Designing a small binder for a Brix domain protein

How does a small helical protein grip a surface crowded with positive charge? This site, on a Brix domain-containing protein from an unclassified Methanobrevibacter, mixes flexible lysines and arginines with polar groups and a few hydrophobic side chains. Whatever binds there must pay for displacing the water around them.

Target sequence: MLISTSRKPSQKTRKFCKNLAYATDSTSVNRGKMNMRELLLKTIEVDEYNLAVVNEIKGNPSRISFYSNKGELLLTILIGVTLAKEKSNIAPSKLKLVSEVKELDVLSEILDLDLVDKAEDNYILVSKSDDSVARIHFINKFGDKREFQINVKKILEVTND

Starting binder, 63 residues: MSEKFEKMTKKEKKEELEYLLEKYENYYIIYKYDKDHPNYKDIKKDLEEIKKEYEELLELYNQ

The two are predicted to dock like this:
């Protein structure tokens, strides 16, 4: 997946995109002056099927919209984030997705992950939450939960709204 | 009118107008759908300010 932002991103949003790229084995690119058409062309140029665009409010990452490289909107989520120190230590095994929230199962397709019922290590966990729609955790190759996490506050309809 | 906008080239003004429009749309989505956002109390004021900046810059761009 290619990851980018709205224009003029904060340092916090840039750090979030680096955290997300590392956690999902994805590539982050600076938005610069690119419009959406140029971002989609960039996604194709680097042989990625999908693009994530992160938007912020007052420097806080607040929304992720996921697109196919043809410009089809696949998913939009409103988020809160917990950032962490990133390590350049990538697990050798393919990432898996364990999901308790059916509406977010599409992340397995967006990120090209195996959707599984259970995993021990090197997976993304989408869990139900009492105070939000979901919480996304990232479990490393040792089975340890990373500090980097995403709180999903709302899932927006992919159709016009 | 803002002095920062007067110093911009016509190309820079066009790029800033596009940025302000995208920013407004993004803030509006959060205002509509995320009442629990930590900055929510300020979003309505922020929308008004973004719109005002957009209108000021558009006036300069059309001179």

All structures and binding changes here are computed, not measured. Each step makes one substitution in the working design, the best binder so far, and is judged against it.

Step 1. Q: Binder E16, in helix 2, forms a salt bridge with target K8. Could E16R give a tighter hold? A: No, the predicted hold is looser, and the variant cannot be placed reliably on the target. Arginine probably turns attraction to K8 into repulsion. E16 stays.

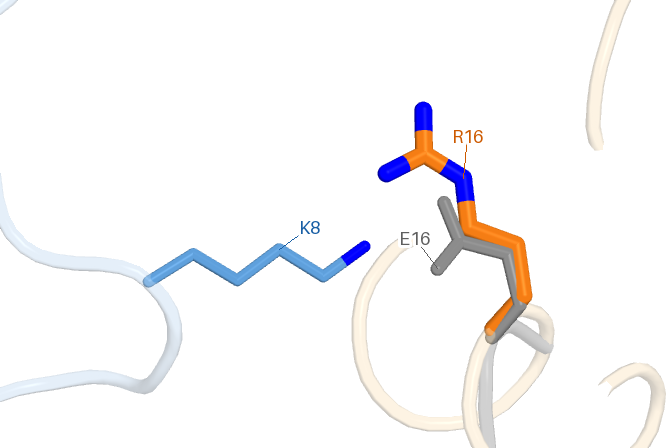
E16R near target K8, with the variant laid onto the earlier pose; in close-ups the old side chain is gray, the new one orange and target residues blue. Only one of the repeated predictions is pictured each time, with dashes for its possible hydrogen bonds; the discussion ignores those that don't recur across predictions.

Step 2. Q: Binder D34, in the loop after helix 2, makes a salt bridge with target K153. Is a colleague right that D34P binds more poorly? A: Yes, according to the prediction. Proline makes no lasting contact. Binder Y33 gains target L78, but binder I30 loses target S62, and binder H37 loses target I57 and S62. Removing the charge and constraining the backbone may both unsettle the loop. D34 stays.

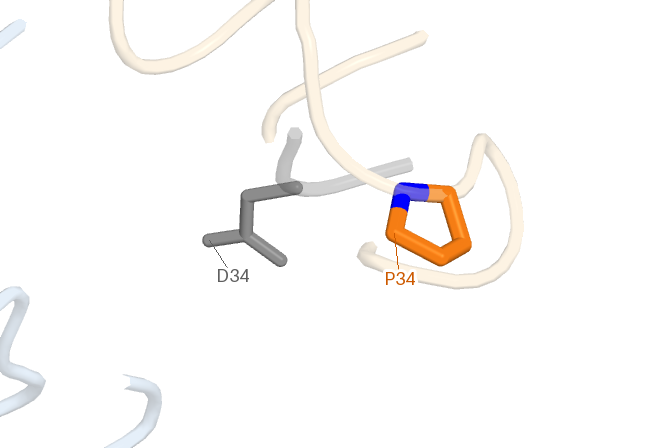
D34P, with the old binder laid onto the new pose and no target residue close enough to draw.

Step 3. Q: Binder Y27, in helix 2, rests against target I57 and hydrogen-bonds to the backbone of target K58. What happens to affinity with Y27R? A: Predicted affinity falls sharply, and no dependable pose emerges. Arginine likely replaces the ring poorly against isoleucine, while bringing positive charge near a lysine. Y27 stays.

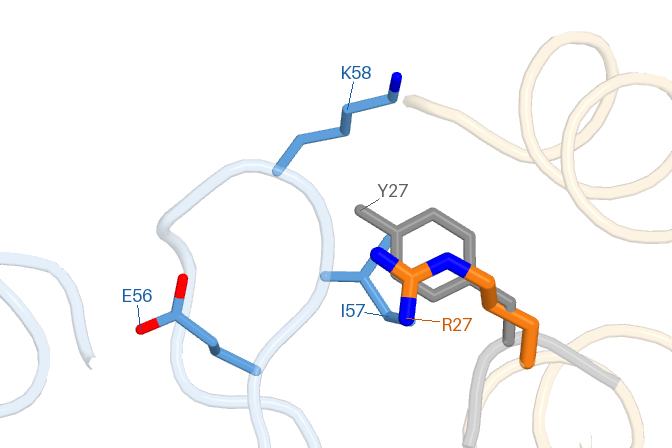
Y27R with target E56, I57 and K58.

Step 4. Q: Return to binder E16 and its salt bridge with target K8. How does binding shift, if at all, with E16A? A: It is predicted to shift downward. Alanine has no stable contact, and new packing of binder Y33 on target L78 and binder D34 on target K153 does not compensate. Since alanine repels nothing, the lost attraction itself seems to matter. We keep E16.

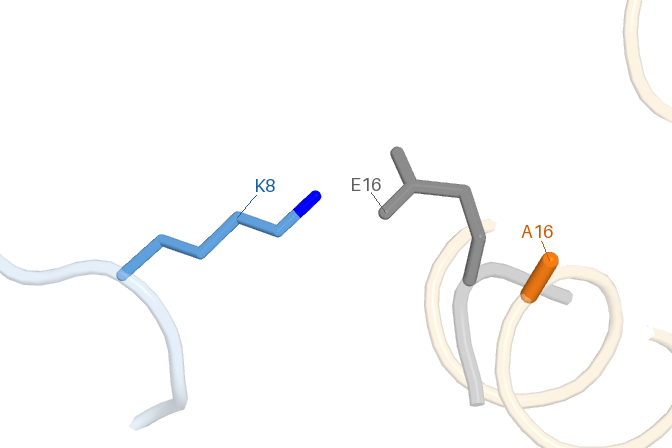
E16A with target K8.

Step 5. Q: Would you expect E16M, a long neutral side chain in place of that same bridge to target K8, to help the binder engage? A: No, it should hinder engagement. Methionine finds no consistent partner. Binder Y33 gains target L78, while binder Y27 loses its hydrogen bond to target K58. All three replacements point to a need for negative charge, so E16 remains.

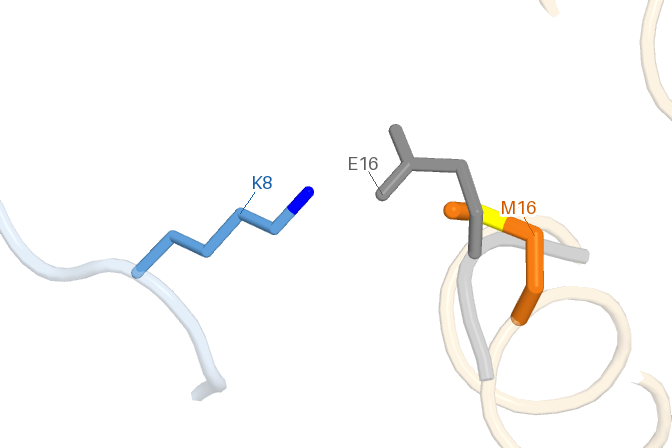
E16M with target K8.

Step 6. Q: Binder loop residue N39 lies against target K58 and hydrogen-bonds to target N60. Could N39D tighten the hold? A: No, the computed hold is looser. Aspartate only grazes K58, the N60 bond disappears, and binder H37 loses target I57 and S62. The amide, which can donate a hydrogen bond, may suit this loop better than a charge does. N39 stays.

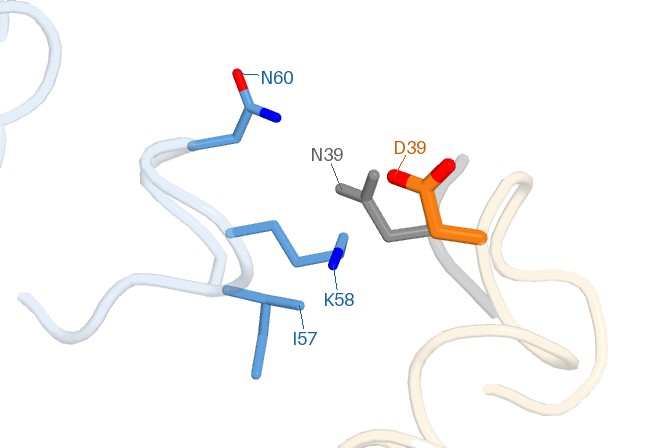
N39D with target I57, K58 and N60.

Step 7. Q: Binder E22, in helix 2, just brushes target R7 and R31. Is it true that E22R binds more poorly? A: Yes, much more poorly in the prediction, and its position on the target becomes uncertain. A third arginine beside those two is probably repelled, so even a light contact can be sensitive to charge. We keep E22.

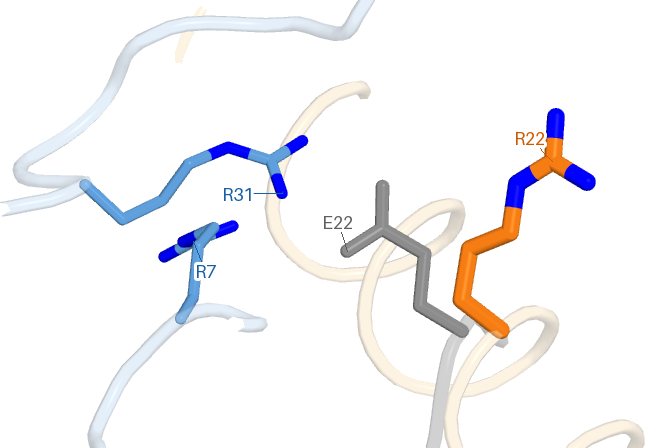
E22R with target R7 and R31.

Step 8. Q: Binder E15, in helix 2, forms a salt bridge with target K33. What happens to affinity when E15Q is introduced? A: Predicted affinity rises. Glutamine packs against K33, and its backbone hydrogen-bonds to target R7. Perhaps the salt bridge repaid little of the cost of stripping water from its charges, and a neutral side chain of similar size sits more easily. E15Q joins the working design.

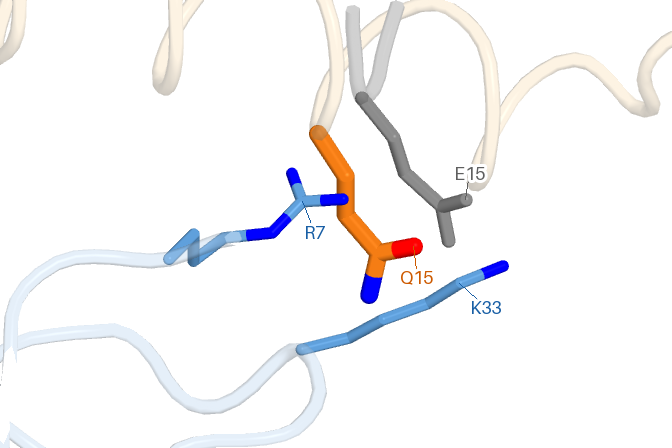
E15Q with target R7 and K33.

Step 9. Q: D34E lengthens the binder side chain that bridges to target K153. Which way does binding shift, if at all? A: Downward, by prediction. Glutamate keeps the bridge and also packs on K153, but binder I30 and H37 lose target S62, and binder N39 loses its bond to target N60. Proline also cost those S62 contacts, suggesting that the short aspartate helps position the loop. D34 remains.

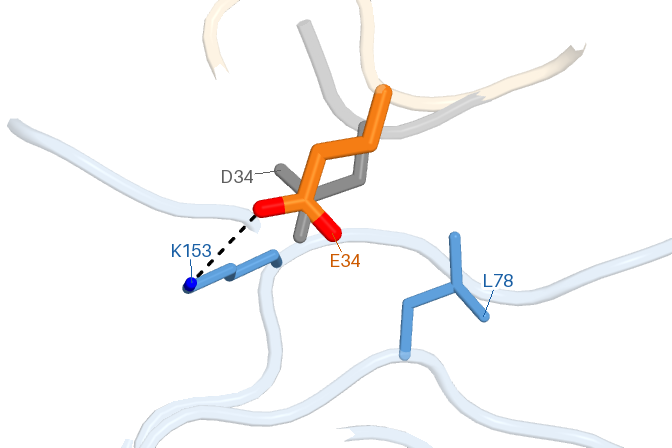
D34E with target L78 and K153.

Step 10. Q: Binder E59, in helix 3, has no lasting contact with the target. Would you expect E59A to help engagement? A: Yes, it should help. Alanine makes no stable contact either, so the contacts do not explain the gain. Its preference for helices might steady the binder, but that is conjecture. E59A is carried forward.

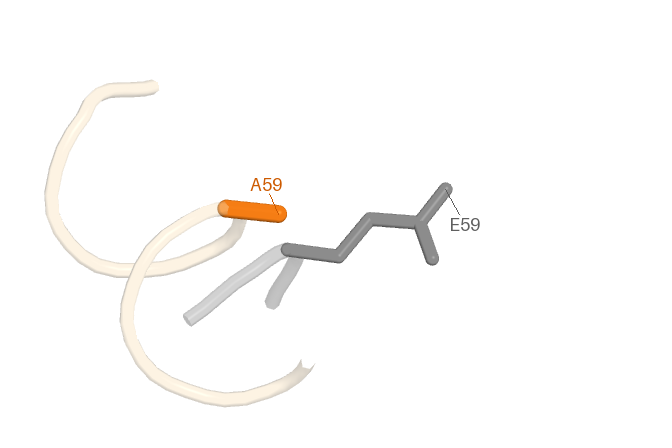
E59A, with no target residue close enough to draw.

Step 11. Q: Binder Y19, in helix 2, lies against target R7 and K8. Could Y19W give a tighter hold? A: No, the predicted hold is far looser. Tryptophan still packs on both and adds a hydrogen bond to the R7 backbone, while binder D42 loses the contact it has in the working design with target K58. The larger ring may shift the whole binder, though these contacts hardly explain so large a loss. Y19 stays.

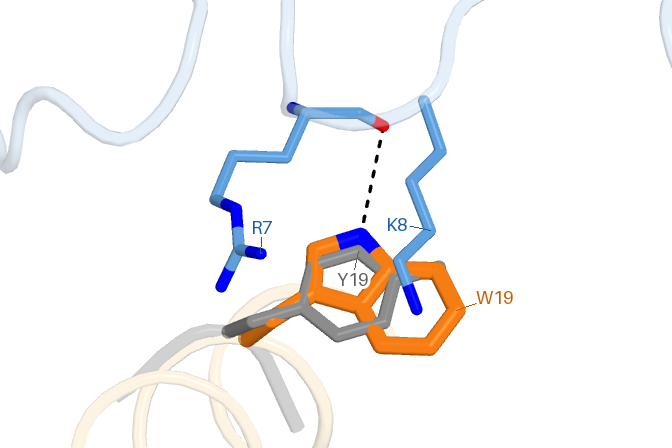
Y19W with target R7 and K8.

Step 12. Q: Binder loop residue H37 packs against target I57 and hydrogen-bonds to target S62. A colleague thinks H37R binds more poorly; do you agree? A: The prediction supports the colleague, by a wide margin. Arginine gives up both contacts and lands near the positive target K153. Binder N39 loses target K58 and N60, and binder D42 also loses K58. Repulsion and extra length probably dislodge the loop. We keep H37.

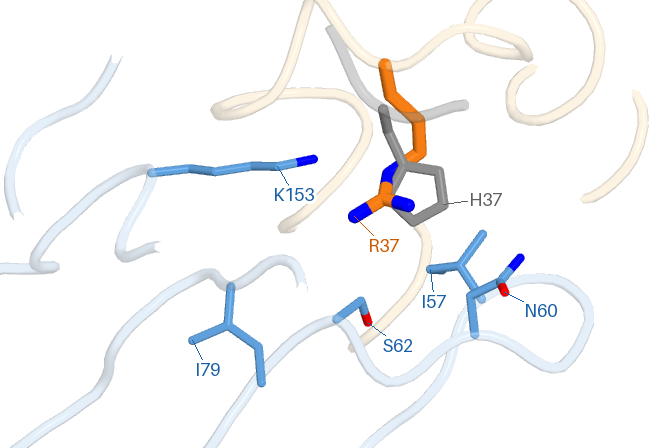
H37R with target I57, N60, S62, I79 and K153.

Step 13. Q: Binder E55, in helix 3, makes no consistent target contact. What does E55D do to affinity? A: Predicted affinity holds about steady. Aspartate also lacks a partner and preserves the charge, so the target presumably sees little difference. E55 stays.

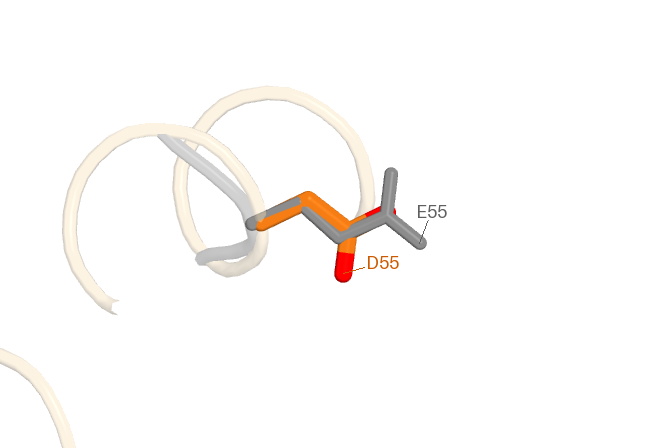
E55D, with no target residue near enough to draw.

Step 14. Q: Binder F5, in helix 1, has no stable contact with the target. Does binding shift with F5Y, and if so, how? A: Computed binding is essentially unchanged. Tyrosine makes no lasting contact, so its added hydroxyl apparently has nothing to offer the interface. F5 stays.

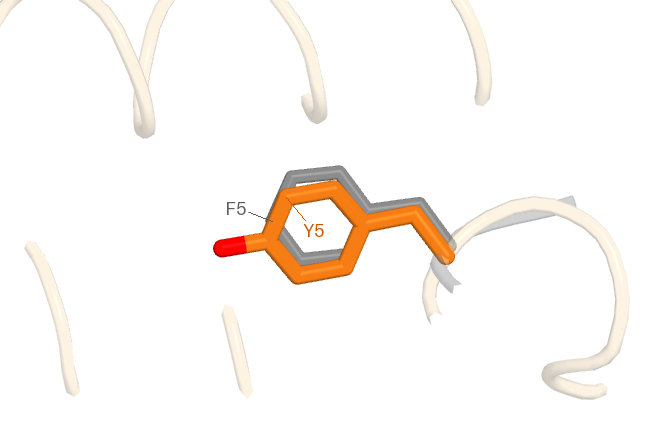
F5Y, with no target residue within drawing range.

Step 15. Q: Binder E6, also in helix 1, lacks a regular target partner. Would you expect E6K to help engagement? A: No, predicted engagement seems unaffected. Lysine finds no partner either, which suggests that charge reversal is tolerated away from the target's basic side chains. E6 stays.

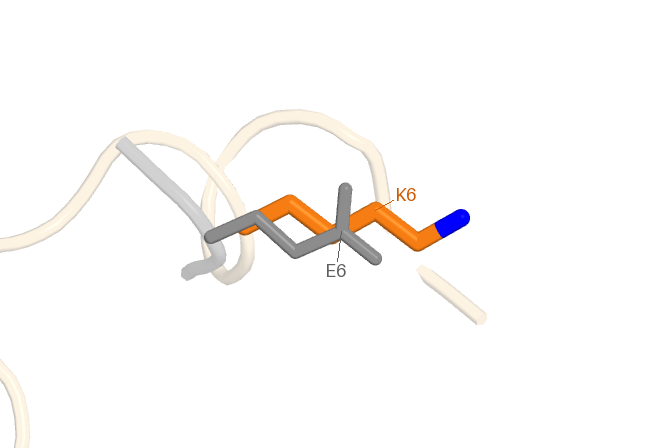
E6K, with no target residue close enough to draw.

Step 16. Q: Binder D42, in helix 3, rests against target K58. Could D42Q tighten the hold? A: No, the modelled hold is much looser. Glutamine scarcely reaches K58, and binder Y27 loses its hydrogen bond to that residue's backbone. A short, negative side chain may help keep K58 in place, although this substitution cannot separate length from charge. We keep D42.

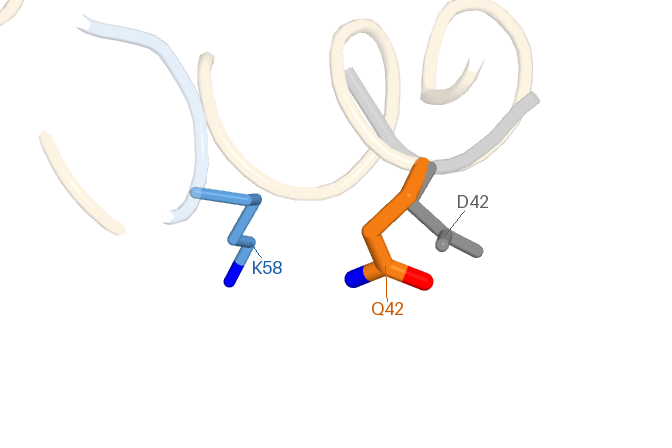
D42Q with target K58.

The best design overall carries E15Q and E59A. It is predicted to bind far better than the starting binder, with a confidently modelled interface.

Final sequence: MSEKFEKMTKKEKKQELEYLLEKYENYYIIYKYDKDHPNYKDIKKDLEEIKKEYEELLALYNQ

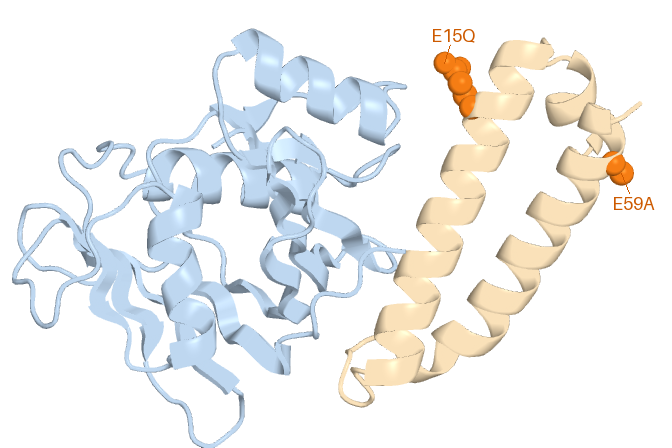
The whole final complex, with the target pale blue, the binder pale orange and the side chains that differ from the start as orange spheres.

So what does this target want? The predictions favor well-placed acids: binder E16 pairs with target R7 and K8 in the final complex, E22 with target R31, and the short D34 with target K153, while D42 lies against target K58. At binder position 15, however, they prefer neutral glutamine against target K33, and away from the interface they prefer alanine at 59.

They also favor binder tyrosines at 19, against target R7 and K8, and at 27, against target I57, with compact polar H37 and N39 bonding to target S62 and N60. Other binder contacts went untested: hydrophobic I30 and I43 on target I57, I29 on target R63, Y33 on target K154 and L156, N26 bonding to target E56 and R63, and D46 bridging to target K58.

The predictions argue against arginine at binder positions 16, 22, 27 and 37, against neutral replacements at 16 and 42, and against added bulk at 19. They also discourage disturbing the loop at 34 or 39, where even a conservative substitution costs its neighbours their contacts.